User: Which surface of the target does this nanobody cover? The target is a DUF3768 domain-containing protein from Mesorhizobium.

Target sequence: MSRALDGTVIKTRSLNDDLRIHRLGGSIVITSGISALGPSTVRDIISAITAFDGFTSENDPYGEHDCAVMTVSEMKIIWKIDYYDLSRRYHSPGPSDRNVTSRVMTIMRAGEY

Starting nanobody: QVKLEESGGGLVQAGGSLRLSCAASGSTFLMKYMGWFRQAPGKEREFVADISTSSGRTYYADSVKGRFTIYRDNYKNTVYLQMNSLKPEDTAVYYCNAYILLDQKKYWGQGTQVTVSS

A model of the two together, with the target as the first chain:
Amino acid sequence: MSRALDGTVIKTRSLNDDLRIHRLGGSIVITSGISALGPSTVRDIISAITAFDGFTSENDPYGEHDCAVMTVSEMKIIWKIDYYDLSRRYHSPGPSDRNVTSRVMTIMRAGEY
Amino acid sequence: QVKLEESGGGLVQAGGSLRLSCAASGSTFLMKYMGWFRQAPGKEREFVADISTSSGRTYYADSVKGRFTIYRDNYKNTVYLQMNSLKPEDTAVYYCNAYILLDQKKYWGQGTQVTVSS
Repeated sequence: MSRALDGTVIKTRSLNDDLRIHRLGGSIVITSGISALGPSTVRDIISAITAFDGFTSENDPYGEHDCAVMTVSEMKIIWKIDYYDLSRRYHSPGPSDRNVTSRVMTIMRAGEY
Repeated sequence: QVKLEESGGGLVQAGGSLRLSCAASGSTFLMKYMGWFRQAPGKEREFVADISTSSGRTYYADSVKGRFTIYRDNYKNTVYLQMNSLKPEDTAVYYCNAYILLDQKKYWGQGTQVTVSS
């Protein structure tokens, strides 16, 4: 049986997609490993992240669209959205509520961590 | 490499409770979710519960809803399964699992036996 999505999952996914696809509702940061590839390659990586559609029931069973590993120009990269409170010191008390969440997408090379 | 180590299994009377633990060690970066499956003798391994490491959302098999609670301790990379109102049909080997996004792979523990006597 697939997992039934509730309203908070759908809202969380929508907010994550707004950031990933439209660059809205949060911050995007890149690691030094990504930055070192140069601005043209960074733009290609961001465009690929925008276009990503490889979520499956195994890798994203809750349908949150919060992270993925993918290959761009033969490079394995990772992007991940983290949910902080507005001070960015603690976890968000409600990731589906943008009024209490600072949403940050980090883009990194595989193996940096 | 990720190592999953279960504990907390044992023998309990029907109606009783047990808490299982599963500690993850090794390369646990980007662990997407942790959870539990179980396998009774002569049966296929079946899903019990899991929890998202990012949102803390949980999901349960219908057969355990209301009786079992999954939760985790982010500081210890440990997931727990609180099993209440145990029934003989809950008797099984319980396996911890975790999905590591970077490896695109599930990892499994060795299992811990839970036996519920009538």

Advisor: It covers an acidic target loop around Tyr62, a stretch near the N-terminus that includes Arg3 and Asp6, and a largely hydrophobic strand surface bearing Cys67, Val69, Ile78 and Met108. Numbering runs sequentially along each chain, not by an antibody scheme. Every structure and outcome here is a computed prediction, not a laboratory measurement. Each trial is compared with the baseline, the best design so far.

User: The first trial is Y33I/D50E. Binder Tyr33, in CDR1, hydrogen-bonds to the backbone of target Glu58 and rests on Pro61. Binder Asp50, in CDR2, forms a salt bridge with target Arg3 and hydrogen-bonds to Tyr62. Is predicted binding tighter, looser or the same?

Advisor: Much looser. The nanobody has no reliable modelled position, so contacts cannot show which edit is responsible.

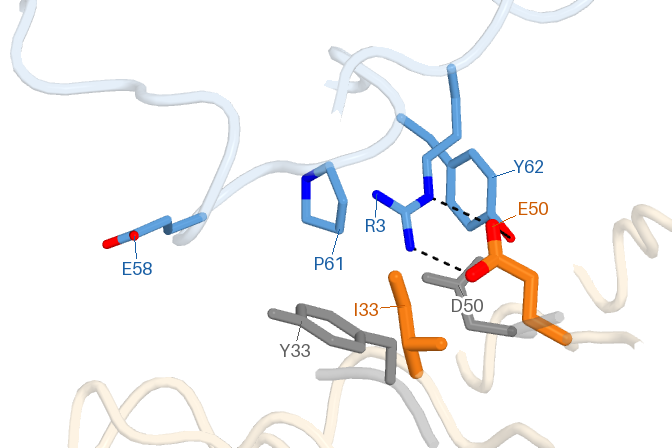
Y33I/D50E, with old side chains gray, new ones orange, and target Arg3, Glu58, Pro61 and Tyr62 blue. Only one of the repeated predictions is pictured each time, with dashes for its possible hydrogen bonds; the text goes by what most predictions agree on, which may be fewer bonds.

User: Y33E/Y99L changes binder Tyr33 along with CDR3's Tyr99, which lies against target Glu58 and Asn59. How does it affect the bound state?

Advisor: It is predicted to be strongly destabilised, again with no dependable placement. A glutamate may be repelled by the acidic loop, but the edits cannot be separated.

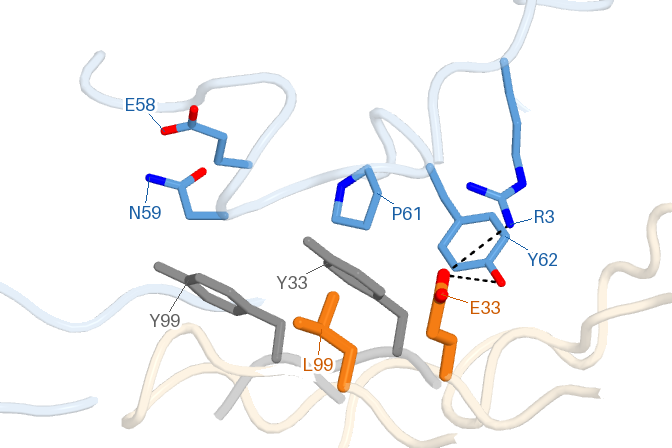
Y33E/Y99L beside target Arg3, Glu58, Asn59, Pro61 and Tyr62.

User: Y99N alone replaces the ring against target Glu58 and Asn59. What is the predicted consequence?

Advisor: Decline. Binder Asn99 makes no lasting contact, and Tyr33 loses its hydrogen bond to target Glu58. Asparagine is probably too short to brace the loop.

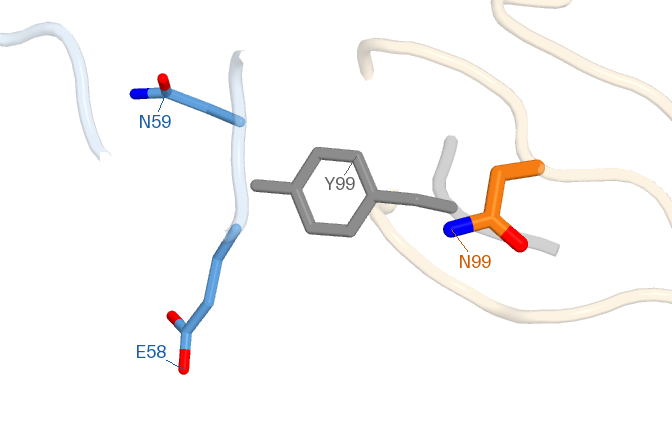
Y99N beside target Glu58 and Asn59.

User: K32S/Y99H replaces the same tyrosine and CDR1's Lys32, which forms salt bridges with target Asp60 and Asp66 and touches Cys67. Your verdict?

Advisor: Far looser, by prediction. No trustworthy arrangement emerges, so each edit's share is unknown.

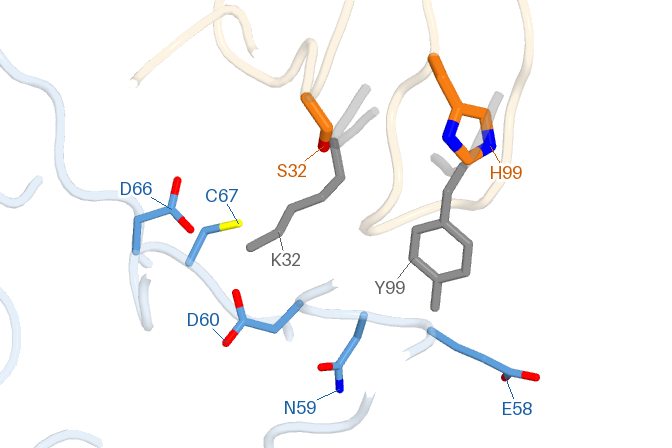
K32S/Y99H with target Glu58, Asn59, Asp60, Asp66 and Cys67.

User: In Y59W/L101F, CDR2's Tyr59 starts against target Arg3 and Tyr62, and CDR3's Leu101 against target Cys67, Ala68 and Val69. What happens to the bound state?

Advisor: The modelled complex is destabilised. Binder Phe101 extends to target Ile78 and Lys80, while binder Trp59 keeps only target Tyr62. The nanobody shifts, perhaps to accommodate the extra bulk.

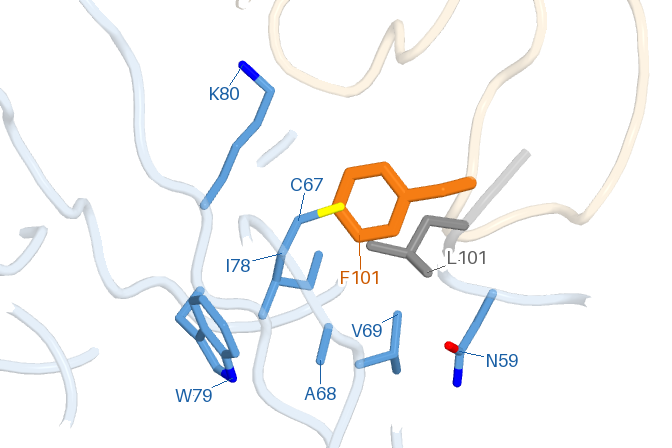
L101F with target Cys67, Ala68, Val69, Ile78 and Lys80.

User: Y59L puts leucine in place of that tyrosine by target Arg3 and Tyr62. What is the consequence for binding?

Advisor: Essentially none is predicted, so the baseline stays. Binder Leu59 keeps both neighbours and adds target Met1 and Pro61, suggesting that a ring is optional here. Binder Asp50 loses its salt bridge without an evident net cost.

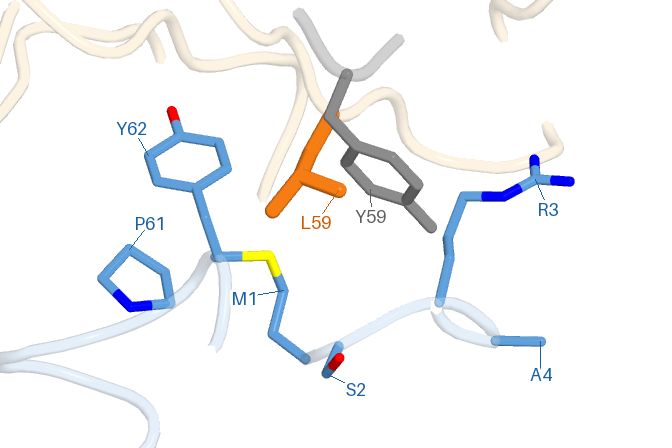
Y59L with target Met1, Arg3, Pro61 and Tyr62.

User: Y99Q/Q104I replaces the tyrosine beside target Glu58 and Asn59, and CDR3's Gln104, which touches target Val69. Tighter, looser or the same?

Advisor: Looser, as modelled. Neither new side chain holds a stable contact, and binder Leu102 loses its backbone hydrogen bond to target Lys76. Either edit could contribute.

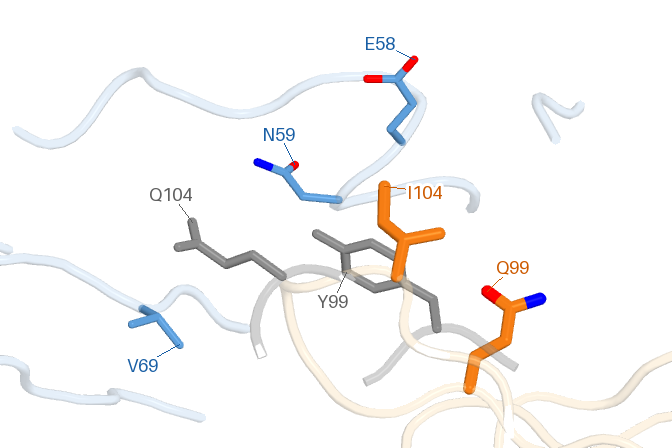
Y99Q/Q104I with target Glu58, Asn59 and Val69.

User: L101F alone enlarges the residue on target Cys67, Ala68 and Val69. How does the bound state respond?

Advisor: It is predicted to be destabilised. Binder Phe101 keeps those contacts and adds target Ile78, while binder Tyr59 loses its backbone hydrogen bond to target Tyr62. The ring may fit the strand less well, though the contacts offer no clear explanation.

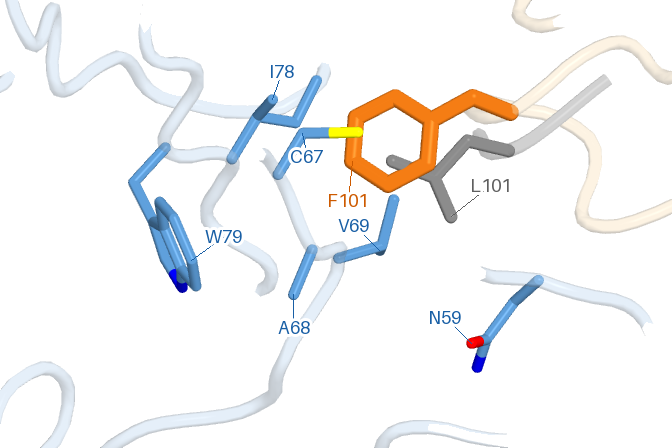
L101F with target Cys67, Ala68, Val69 and Ile78.

User: Y99S puts serine where tyrosine meets target Glu58 and Asn59. A verdict on the predicted effect?

Advisor: Decline. Binder Ser99 has no consistent partner, the nanobody shifts, and its Lys32 and Tyr33 lose bonds to the acidic loop. As with asparagine, a small polar group seems unable to replace the ring's broad surface.

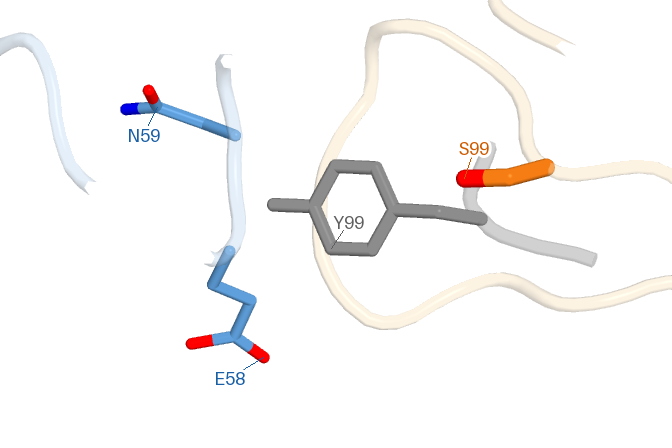
Y99S beside target Glu58 and Asn59.

User: K32A removes the lysine that pairs with target Asp60 and Asp66. Your verdict?

Advisor: About the same predicted binding, so the starting design remains the baseline. Binder Ala32 only grazes target Asn59. The salt bridges may earn little, since charged groups give up favourable interactions with water to form them.

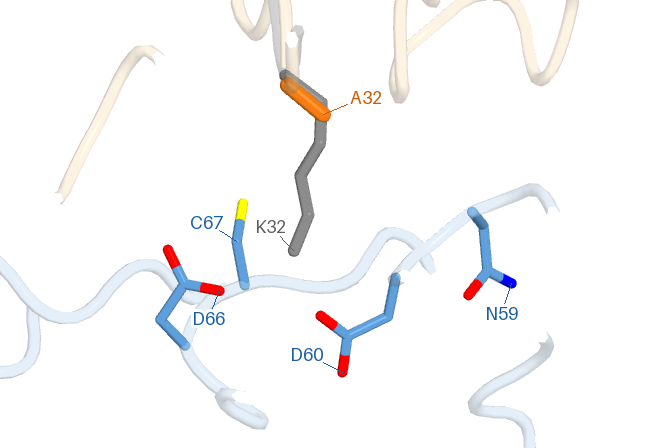
K32A with target Asn59, Asp60, Asp66 and Cys67.

User: L30F alters a CDR1 leucine lying on target Ile78 and Lys80. What is the impact on the bound state?

Advisor: It is stabilised in the prediction, and L30F joins the baseline. Binder Phe30 keeps both contacts and reaches target Met108, which binder Phe29 gives up. The larger ring probably covers this hydrophobic patch more fully.

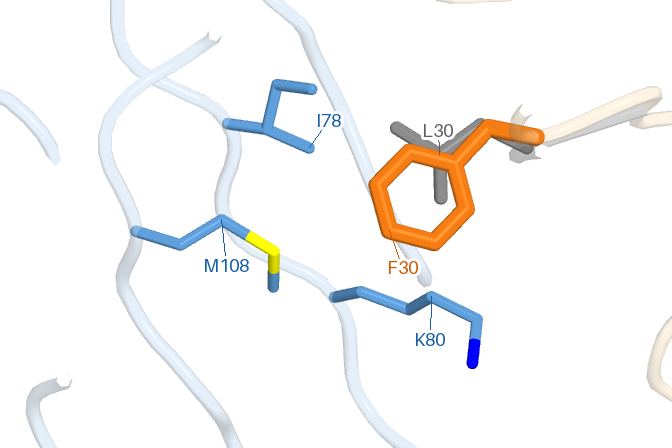
L30F with target Ile78, Lys80 and Met108.

User: F29T/Y59H changes CDR1's Phe29, now on target Tyr113, and binder Tyr59, on target Arg3 and Tyr62. The predicted consequence?

Advisor: Decline. Binder Thr29 still meets target Tyr113, and binder His59 trades target Arg3 for Met1 and Pro61. Binder Asp50 loses its salt bridge, but Y59L tolerates that, so reduced hydrophobic surface at either edited position seems a likelier cause.

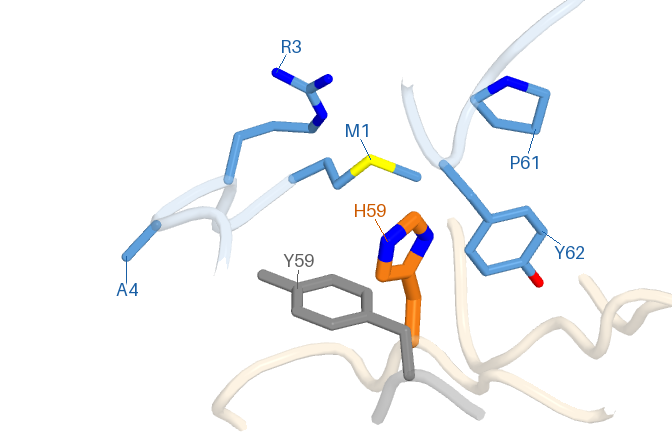
Y59H with target Met1, Arg3, Pro61 and Tyr62.

User: F30G removes the side chain on target Ile78, Lys80 and Met108. Tighter, looser or the same?

Advisor: Looser, by prediction. Binder Gly30 merely brushes target Tyr113. Glycine leaves the patch less covered and may also make CDR1 more flexible.

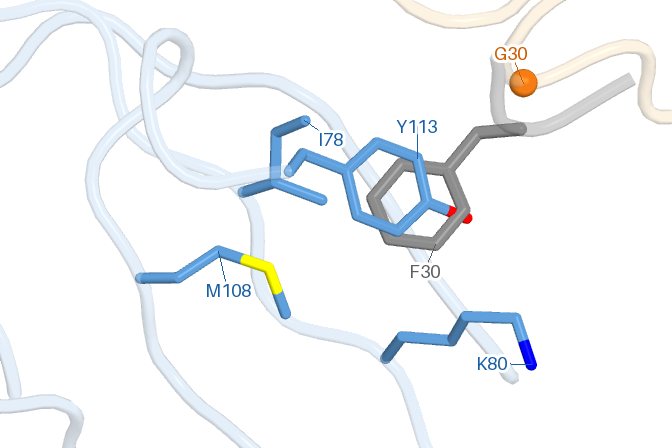
F30G with target Ile78, Lys80, Met108 and Tyr113.

User: S52K/Y59F edits CDR2, where Ser52 touches target Tyr62, and binder Tyr59 touches target Arg3 and Tyr62. How does the bound state fare?

Advisor: The computed complex is stabilised, and both edits enter the baseline. Binder Lys52 forms salt bridges with target Glu64 and Asp66, taking over the latter from binder Lys32. Binder Phe59 adds target Met1 and Ser2, and a backbone hydrogen bond to Tyr62. A positive charge plausibly suits this acidic spot, but neither edit is tested alone.

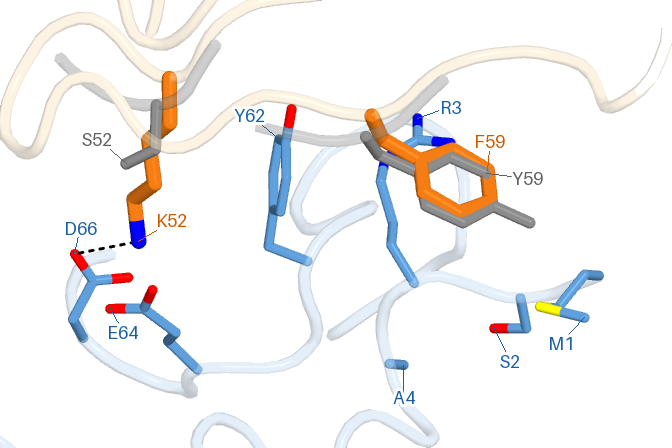
S52K/Y59F with target Met1, Ser2, Arg3, Tyr62, Glu64 and Asp66.

User: Next is R57S/L101I. CDR2's Arg57 pairs with target Asp6, hydrogen-bonds to Thr8 and lies along Val9 and Tyr62. Binder Leu101 covers target Cys67 through Val69. What is the predicted consequence?

Advisor: A steep decline. Binder Ile101 keeps the same partners, whereas Ser57 retains only a faint touch on target Tyr62. That points to the lost arginine network, although isoleucine's different shape could also matter.

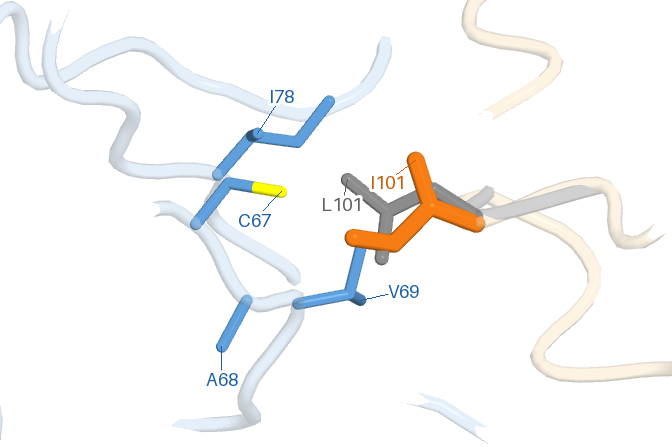
L101I with target Cys67, Ala68, Val69 and Ile78.

User: Consider K32S/S54G. Binder Lys32 now pairs with target Asp60 and contacts Asn59 and Cys67, while CDR2's Ser54 only skims target Asp66. Your verdict?

Advisor: Tighter, as predicted, and both edits are carried forward. Binder Ser32 lightly touches target Asn59 and Cys67, and binder Gly54 grazes target Tyr83 and Pro95. Binder Ser55 regains a hydrogen bond to target Glu64, and binder Phe29 returns to target Met108, although binder Phe30 leaves target Ile78. Smaller residues may let their neighbours settle, but the credit cannot be divided.

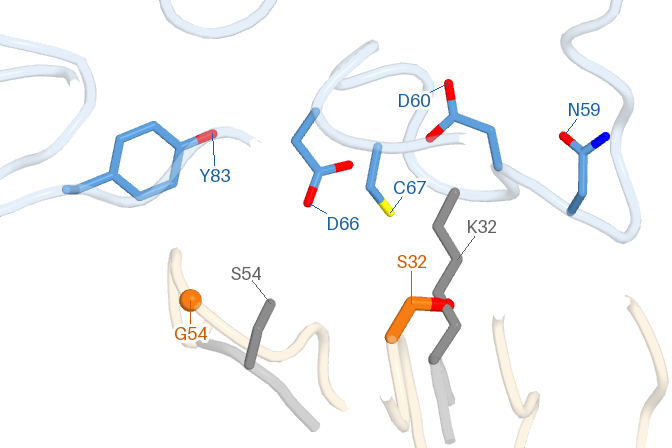
K32S/S54G with target Asn59, Asp60, Asp66, Cys67 and Tyr83.

User: L101V shortens the side chain on target Cys67, Ala68 and Val69. What does it do to the bound state?

Advisor: It is predicted to be about unaltered, so the baseline keeps leucine. Binder Val101 exchanges target Cys67 for Ile78, suggesting that a smaller aliphatic group serves comparably.

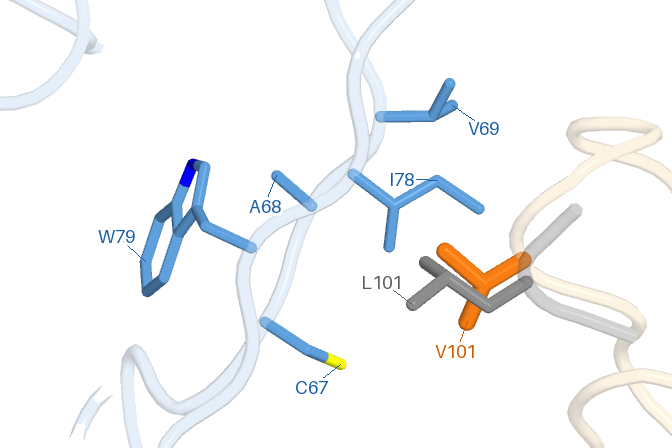
L101V with target Cys67, Ala68, Val69 and Ile78.

User: Y33R/T58E replaces binder Tyr33, on target Glu58 and Pro61, and CDR2's Thr58, which hardly reaches target Tyr62. In brief, the predicted consequence?

Advisor: A large decline. Binder Arg33 keeps the hydrogen bond to target Glu58 and the contact with Pro61, while the binder's new Glu58 finds no regular partner. Binder Asp50 loses its backbone hydrogen bond to target Tyr62. These modest changes do not explain so large a drop.

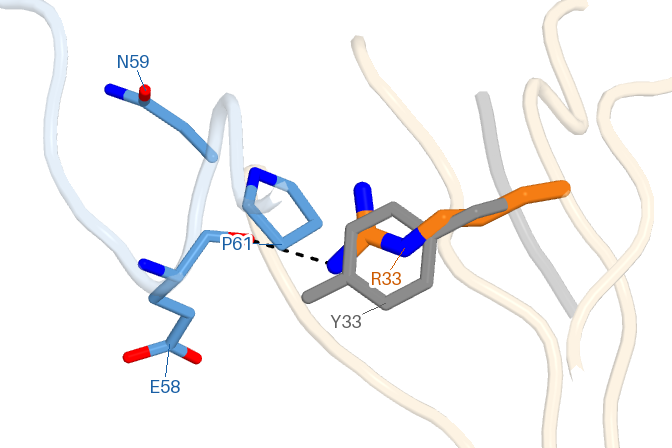
Y33R with target Glu58, Asn59 and Pro61.

User: Which design is best overall?

Advisor: The one carrying L30F/K32S/S52K/S54G/Y59F. It is predicted to bind far better than the start, with a confidently modelled interface.

Final nanobody: QVKLEESGGGLVQAGGSLRLSCAASGSTFFMSYMGWFRQAPGKEREFVADIKTGSGRTFYADSVKGRFTIYRDNYKNTVYLQMNSLKPEDTAVYYCNAYILLDQKKYWGQGTQVTVSS

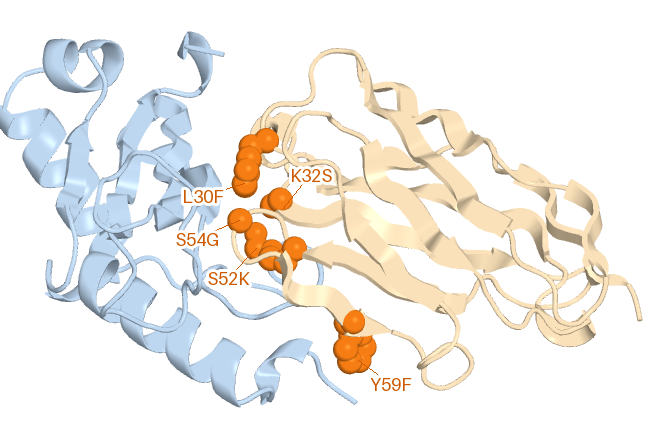
The whole final complex, with the target pale blue, the binder pale orange and side chains that differ from the start as orange spheres.

User: What does this target want from a binder?

Advisor: The predictions favour surrounding target Tyr62 with CDR2's Asp50, Lys52, Arg57 and a hydrophobic residue at 59. The two long positive side chains also reach target Asp66 and Asp6. Along the target's Glu58 to Pro61 stretch, they favour binder tyrosines at 33 and 99. The evidence is direct for 99, whereas 33 is only ever changed alongside another position.

On the target's strands, they favour phenylalanine at binder position 30, beside Phe29, and leucine or valine at 101, with binder Leu102 bonding through the backbone to target Lys76. Binder positions 32 and 54 can be small.

The predictions argue against smaller polar residues at 99, glycine at 30 and phenylalanine at 101. Less certainly, since the evidence comes from paired edits, they also argue against replacing binder Tyr33, Asp50 or Arg57.